Nanobody edits against a Lar-family restriction alleviation protein

The binder, a 125-residue nanobody, covered a surface of loops, strands and a little helix on a bacterial restriction alleviation protein of the Lar family. The patch offered aromatic rings, acidic side chains and exposed backbone. All structures and binding effects described here were computed, and none was measured.

Target sequence, possibly one domain of the protein: MDLKPICPVCGYSELPEPPYDEQGCASFEICPSCGTEFGYDDATKPAEQLRQAWLDRGAAWWSDRRRPPAGWSGSRQLEESGLLNPKS

Starting nanobody: QVQLVESGGGSVQAGGSLRLSCAASGSTLSKGPNGWFRQAPGKEREGVAALYYRRGETYYADSVKGRFTVSLDNAKNTVYLQMNSLKPEDTALYYCAAFKVFPGPLIRPENVGYWGQGTQVTVSA

Predicted complex (target, then binder):
């Protein structure tokens, strides 16, 4: 199982731990980029629905406690994540 | 490794009170939802109370609402269940639980990630 600390909603890649562990237990971390709380928000809505809601809000940086990385763009983060572009 | 250890069970007469404790190691209870379940002989395990400390949310089964209170001591990483006005129907093995996902207001056992060993509560008429 790939347990990378990458948000499956928006592609943010510097989470402090994976969204879910190898036993399927949520971290309950909140992604600073899109604001998804793992184990809470995604317990009732699929990642694609949460992603669309974030995109509808302008793909904006969510956190007021962390600053975005220099030059950050939500749309570019998502494009570079591969979440929208299936690999061959 | 997450471990949950319950204590505080015992026997009490109807109308009495007990406080159950659940000390956790290997996880921080204030980070995610946790709570209490119970199982009476011959019955399915049922949700009693849940707490999501970070969000300030508590949930109770209708049968215990107003009589039981769930709380957390963050410094001791310990969740409590204060049980007042106990009835014989409250007799059960009580389990502490840490959820793998938020259980919602219907405190469902399939959302539990880790269980404690259980502590017996017996309420005599």
């Amino acid at each position: 199982m790939d347990l990378k600390p990458i948000c499956p909603v928006c592609g943010y890649s510097e989470l402090p731990e994976p969204p879910y562990d190898e036993q399927g237990c949520a971290s309950f971390e909140i992604c600073p980029s899109c604001g998804t709380e793992f184990g809470y928000d995604d317990a009732t809505k699929p990642a694609e629905q949460l992603r669309q809601a974030w995109l509808d809000r302008g793909a904006a940086w969510w956190s007021d406690r962390r600053r975005p990385p220099a030059g950050w763009s939500g749309s570019r983060q998502l494009e570079e994540s591969g979440l929208l572009n299936p690999k061959s | 490794q997450v471990q949950l250890v319950e204590s505080g069970g015992g026997s009490v007469q109807a109308g009495g009170s007990l406080r159950l404790s659940c000390a956790a190691s290997g996880s921080t209870l204030s980070k995610g939802p946790n709570g209490w379940f119970r199982q009476a002989p011959g019955k399915e395990r049922e949700g009693v109370a849940a707490l999501y400390y970070r969000r300030g949310e508590t949930y109770y089964a209708d049968s215990v609402k107003g009589r039981f209170t769930v709380s957390l001591d963050n410094a001791k990483n310990t969740v409590y269940l204060q049980m007042n006005s106990l009835k014989p129907e409250d007799t059960a093995l009580y389990y502490c639980a840490a959820f793998k996902v938020f259980p919602g207001p219907l405190i469902r056992p399939e959302n539990v990630g880790y269980w404690g060993q259980g502590t017996q509560v017996t309420v005599s008429a």

Numbering runs sequentially along each chain, without an antibody scheme. At the start, the binder's CDR1 lay by target Glu17, Phe28 and Glu29, its CDR2 faced target Phe28, Glu37 and Tyr40, and its CDR3 reached target Gln23, Cys25, Ala26, Gly39 and Tyr40. Each step edited the best design so far, called the parent.

Step 1. F102V was logged, with predicted affinity for the target maintained. In CDR3, binder Phe102 had made a backbone-to-backbone hydrogen bond with target Gly39 and rested against target Tyr40. Valine kept both contacts. A main-chain bond needs no particular side chain, which may explain why the ring was dispensable. The parent was kept.

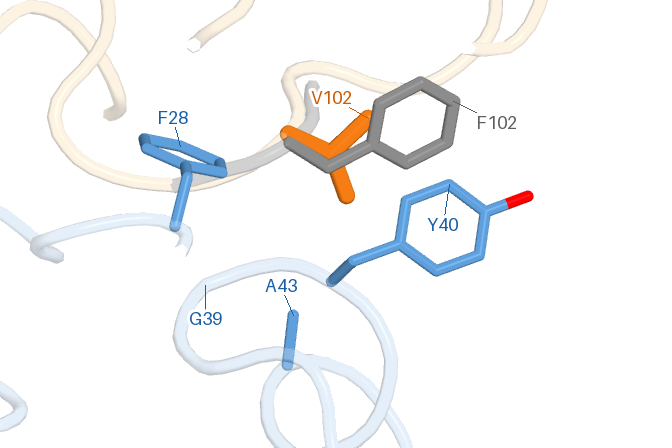
F102V beside target Phe28, Gly39, Tyr40 and Ala43, with the old side chain gray, the new one orange and target residues blue. The close-ups each come from a single predicted structure, whose polar contacts are dashed; the text follows the consensus of the predictions, so the two can differ.

Step 2. In the model, F102S appeared to be neutral. Even small, polar serine held the backbone bond to target Gly39 and stayed against target Tyr40. This suggested that the position of the binder's main chain mattered more here than hydrophobic bulk. The edit was not carried forward.

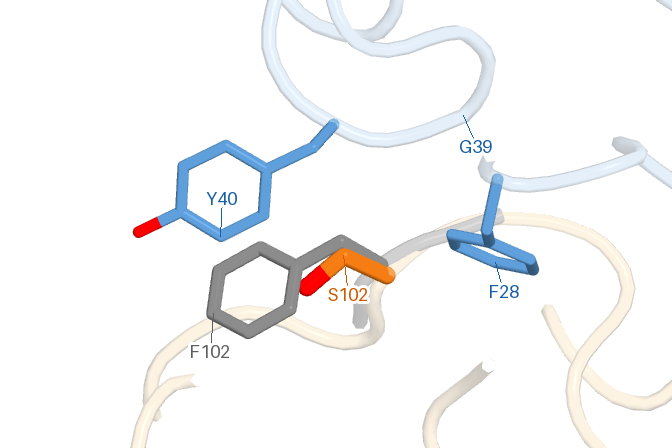
F102S with target Phe28, Gly39 and Tyr40.

Step 3. R54G probably left the binder holding the target just as tightly, by prediction. In CDR2, binder Arg54 had formed a salt bridge with target Glu37 and a hydrogen bond to the backbone of target Phe28. Glycine made no lasting contact. The loss may have been tolerated because binder Tyr52 and Arg55 also engaged that glutamate. The parent stayed.

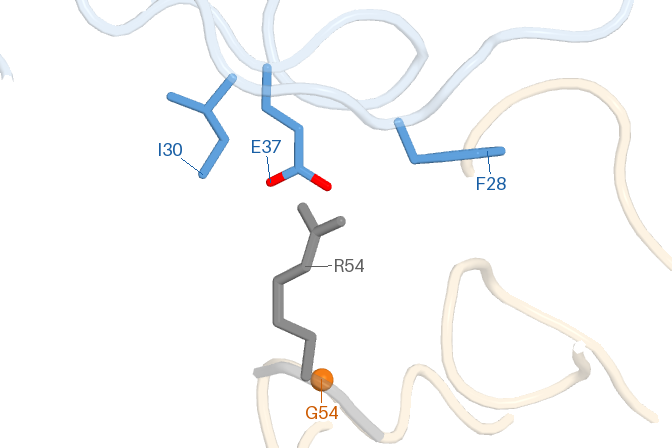
R54G with target Phe28, Ile30 and Glu37.

Step 4. R55T, F102L and G113L went in together, and the computed call was much worse. Binder Arg55 in CDR2 had paired with target Glu37 and lain against target Tyr40, while binder Gly113 in CDR3 had only grazed target Cys25. The variant could not be placed reliably on the target, so its contacts were unknown. Position 102 had tolerated other residues, making the lost charge or the added bulk at 113 likelier causes, though neither was isolated. The edits were dropped.

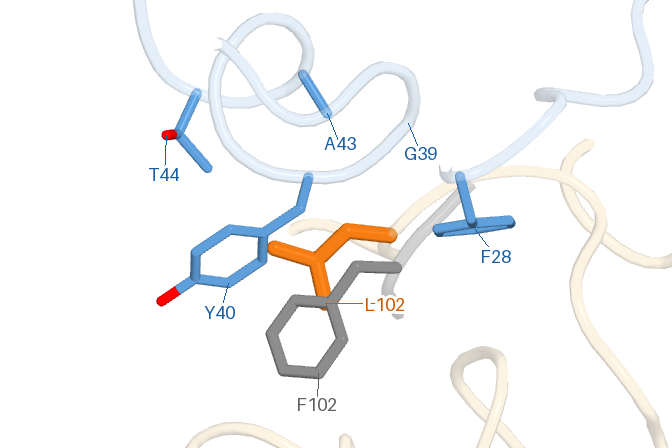
F102L with target Phe28, Gly39, Tyr40, Ala43 and Thr44.

Step 5. The Y114F variant was entered with a predicted verdict of improved binder. In CDR3, binder Tyr114 had hydrogen-bonded to target Gln23 and leaned on target Cys25. Phenylalanine gave up the bond and kept the ring contact. The hydroxyl may not have repaid the cost of shedding its water, although the contacts alone did not explain the gain. This variant became the parent.

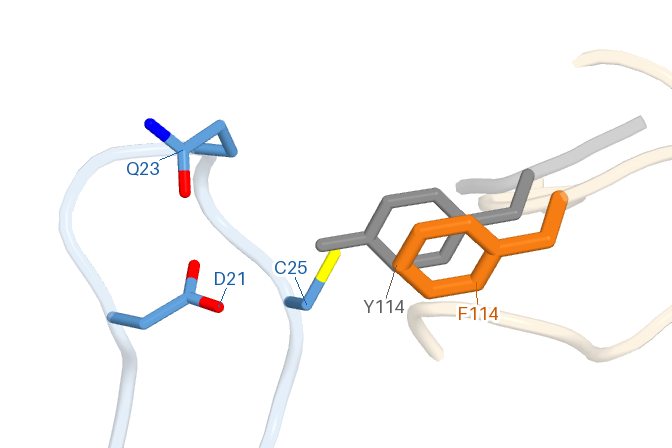
Y114F with target Asp21, Gln23 and Cys25.

Step 6. P33D was logged, and predicted affinity worsened sharply. Binder Pro33 in CDR1 had sat against the ring of target Phe28, and with aspartate the model found no dependable binding arrangement. A carboxylate is a poor partner for an aromatic face, and removing proline also loosens the backbone. Either effect could have unsettled the loop. The parent was retained.

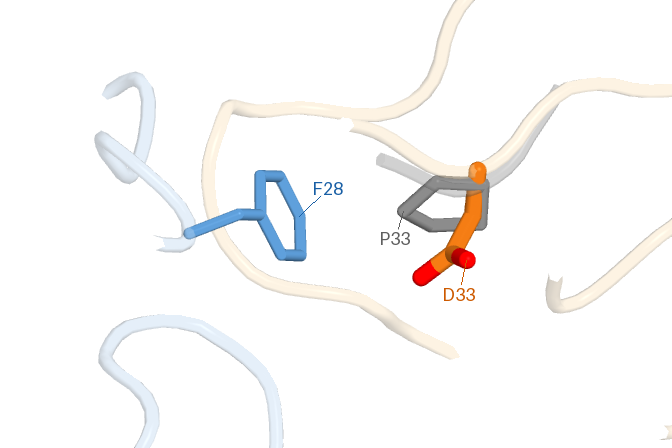
P33D with target Phe28, the variant laid onto the earlier design's pose.

Step 7. F102I appeared to be neutral in the prediction. Isoleucine preserved the backbone bond to target Gly39 and the contact with target Tyr40, as valine and serine had. Binder Lys100 also came to touch target Gly24, with no evident benefit. The parent kept its phenylalanine.

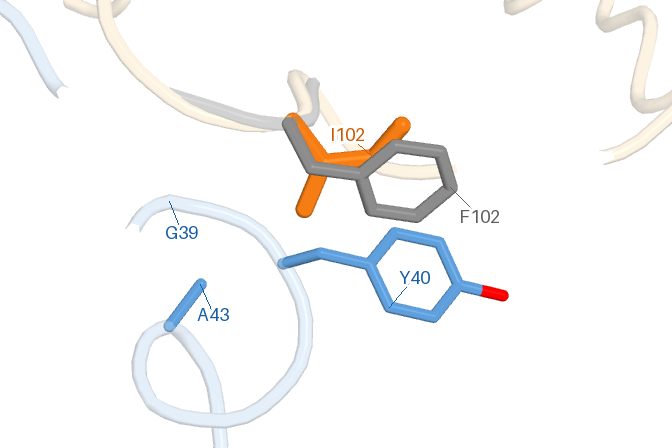
F102I with target Gly39, Tyr40 and Ala43.

Step 8. K31T, Y52F and R54D together were predicted to leave the binder holding less tightly. Binder Lys31 in CDR1 had formed salt bridges with target Glu17 and Glu29, whereas threonine only brushed target Phe28. Binder Phe52 lay against target Phe28 and Tyr40 but lacked the tyrosine's hydrogen bond to target Glu37. Binder Asp54 lost all the arginine's contacts, including one with target Ile30. Removing two partners of Glu37 and putting a negative charge nearby was a plausible cause, but the edits could not be separated. None was kept.

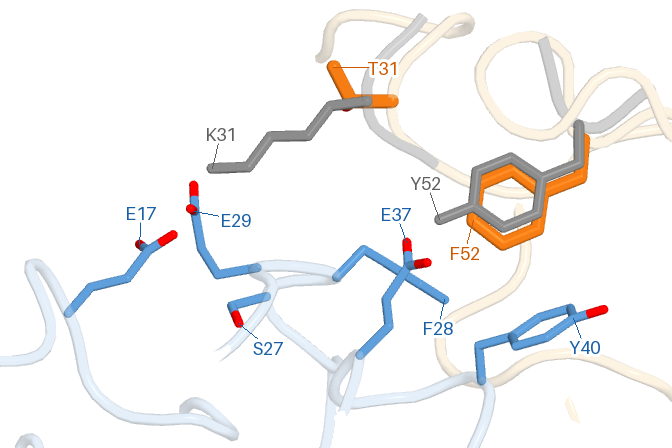
Y52F and K31T with target Glu17, Ser27, Phe28, Glu29, Glu37 and Tyr40.

Step 9. For R55K, the computed call was worse. Lysine still formed the salt bridge with target Glu37 and still lay on target Tyr40, so the kinds of contact did not explain the decline. Arginine's flat guanidinium can offer a carboxylate two hydrogen bonds and stack against a ring, which suggested that charge alone was not enough here. Binder Arg55 stayed.

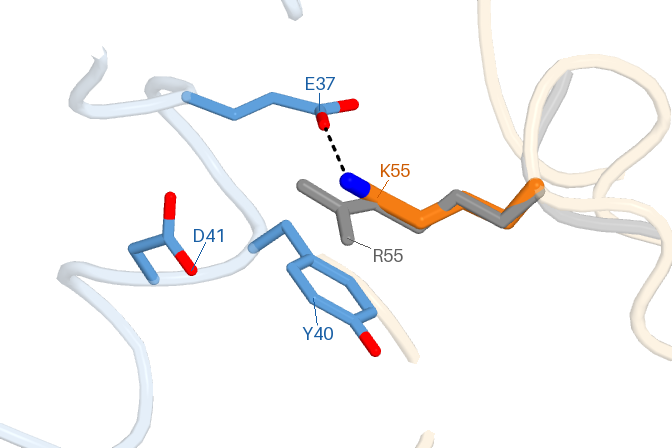
R55K with target Glu37, Tyr40 and Asp41.

Step 10. The entry for G32R carried a predicted verdict of improved binder. In CDR1, binder Gly32 had scarcely reached target Phe28. Arginine lay against that ring and hydrogen-bonded to the backbone of target Ala26, apparently filling unused space with a side chain suited to both. Binder Lys31 lost its salt bridges to target Glu17 and Glu29, so these seemed expendable. The variant became the parent.

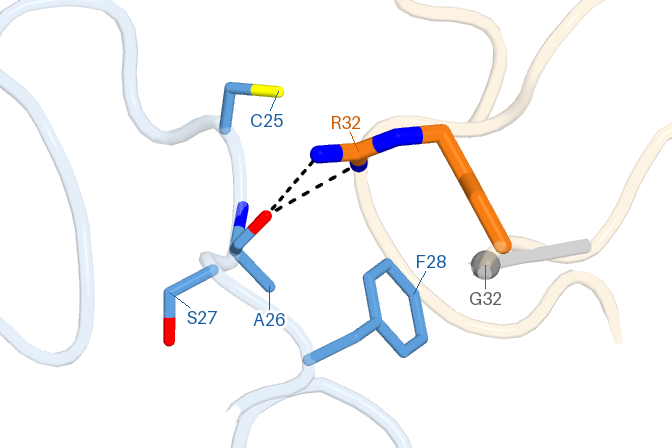
G32R with target Cys25, Ala26, Ser27 and Phe28.

Step 11. G56D was logged, with predicted affinity maintained. Neither glycine nor aspartate at this CDR2 position was in regular contact with the target. The new charge presumably sat far enough from the target's acidic groups to do no harm. The parent was unchanged.

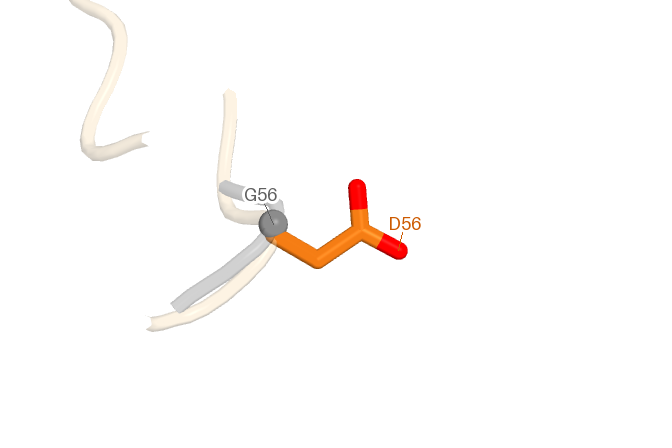
G56D, with no target residue close enough to be drawn.

Step 12. In the model, P33L, Y52G and R55I together appeared to compromise binding severely. In the parent, binder Pro33 had touched target Phe28, and binder Tyr52 had contacted target Phe28, Glu37 and Tyr40. Binder Arg55 had bridged to both Glu37 and Asp41 of the target. No trustworthy complex emerged for the variant. Removing a proline, an aromatic ring and a charge at once probably stripped the middle of the interface, though each edit's share was unknown. All were discarded.

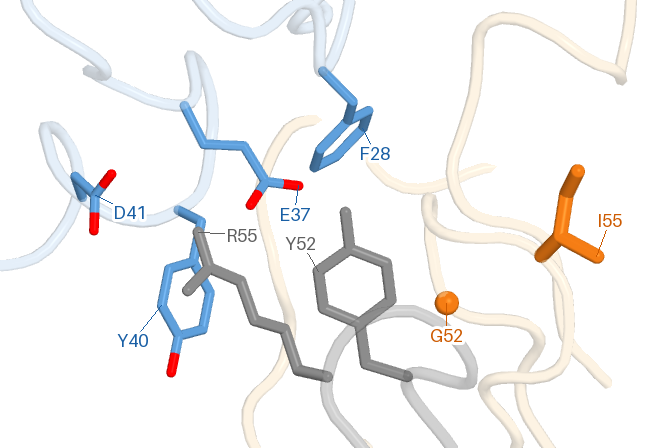
Y52G and R55I with target Phe28, Glu37, Tyr40 and Asp41.

Step 13. G113A was expected to leave the binder holding about as tightly. Binder Gly113 had no consistent contact in this parent. Alanine just reached target Cys25, while neighbouring binder Phe114 lost its contact with that residue. One small contact may have offset the other, and the edit was not adopted.

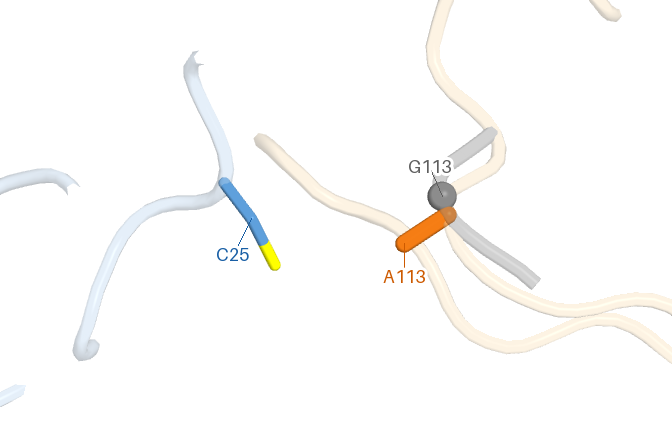
G113A with target Cys25.

Step 14. R32G, F99L and F114Y drew a computed call of much worse. Binder Gly32 lost the bond to target Ala26 and most of the contact with target Phe28, while binder Tyr114 regained its bond to target Gln23. CDR3 position 99 only skimmed Phe28 with either side chain. Elsewhere, binder Arg55 lost its bridge to target Asp41, and binder Glu57 no longer rested on target Tyr40. Undoing two earlier gains could account for the decline, leaving the effect of F99L unknown. The parent stood.

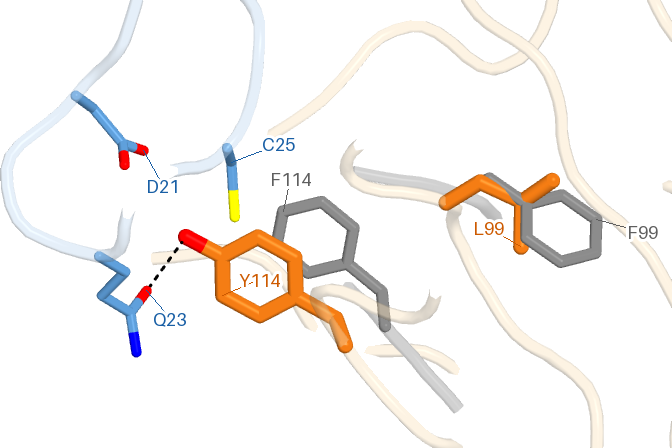
F114Y and F99L with target Asp21, Gln23 and Cys25.

Step 15. The variant with R55V, K100S and F102V was entered as an impaired binder, by prediction. Binder Val55 still touched target Tyr40 but could not pair with target Glu37 or Asp41. In CDR3, binder Ser100 kept the lysine's contact with target Cys25 and backbone bond to target Ala26, and binder Val102 kept its position's contacts too. The missing salt bridges were the likeliest cause, in line with step 9, although R55V was not tested alone. The edits were set aside.

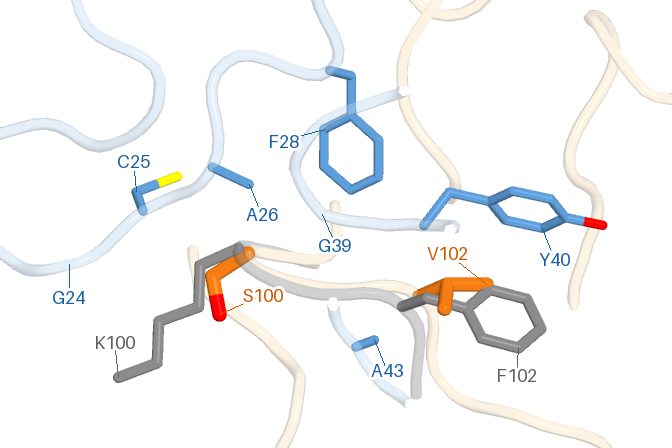
K100S and F102V with target Gly24, Cys25, Ala26, Phe28, Gly39, Tyr40 and Ala43.

Step 16. R54F was logged, and predicted affinity was maintained. Phenylalanine kept the arginine's contact with target Ile30 but lost the bridge to target Glu37 and the bond to the backbone of target Phe28. Binder Arg55 also let go of target Asp41. As in step 3, the polar contacts of position 54 seemed optional. The parent remained.

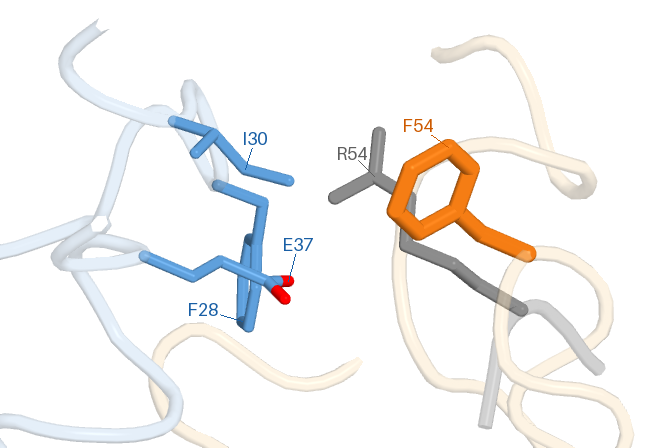
R54F with target Phe28, Ile30 and Glu37.

Step 17. T28D, G56D and K100M together appeared to boost modelled binding. Binder positions 28, in CDR1, and 56 stayed clear of the target before and after. Binder Met100 kept the contact with target Cys25 and the backbone bond to target Ala26. Binder Phe102 gained a contact with target Phe28, and binder Pro103 gained one with target Ala43. An uncharged side chain beside Cys25 may have helped CDR3 settle. G56D alone had been neutral, but no variant isolated the other two edits. All three were carried forward.

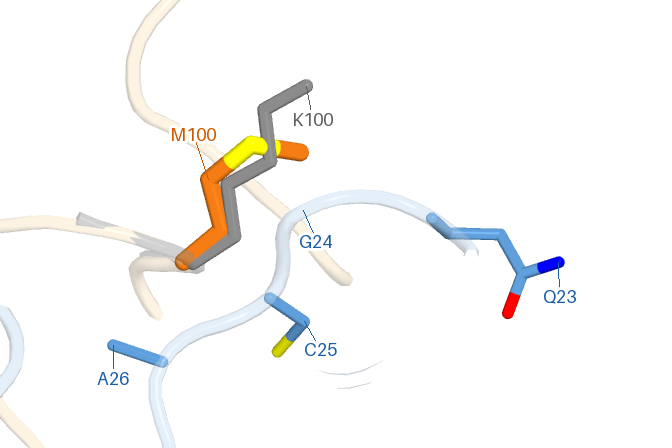
K100M with target Gln23, Gly24, Cys25 and Ala26.

The best design came from step 17 and carried T28D, G32R, G56D, K100M and Y114F. It was predicted to bind far better than the start, with a confidently modelled interface.

Final nanobody: QVQLVESGGGSVQAGGSLRLSCAASGSDLSKRPNGWFRQAPGKEREGVAALYYRRDETYYADSVKGRFTVSLDNAKNTVYLQMNSLKPEDTALYYCAAFMVFPGPLIRPENVGFWGQGTQVTVSA

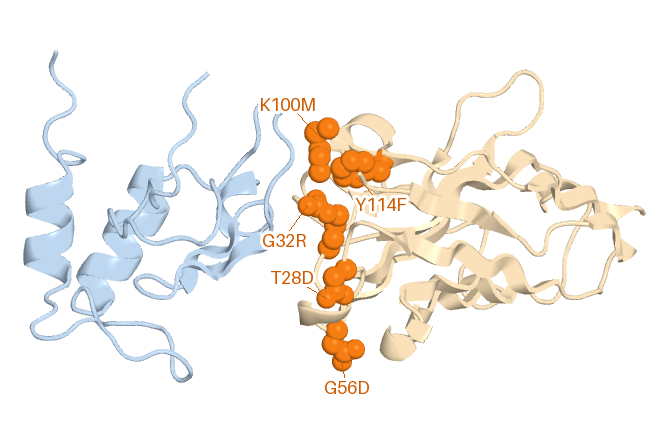
The whole final complex, with the target pale blue, the binder pale orange and the side chains that differ from the start as orange spheres.

The predictions favored a binder that covered target Phe28 and Tyr40 while satisfying the acids nearby. Against Phe28, they preferred proline at binder position 33 and arginine at 32, which also reached the backbone of target Ala26. At binder position 55, they favored arginine, paired with target Glu37 and Asp41 and lying on Tyr40. Binder Tyr52 offered a ring for Tyr40 and a hydroxyl for Glu37, though it was never changed alone.

In CDR3, binder positions 100 and 102 supplied backbone bonds to target Ala26 and Gly39. Beside target Cys25, the predictions favored phenylalanine at binder position 114 and, less certainly, methionine at 100. Binder position 102 accepted valine, serine or isoleucine, and 54 accepted glycine or phenylalanine. They argued against aspartate at binder position 33, replacing Arg55 even with lysine, and removing several partners of target Glu37 at once.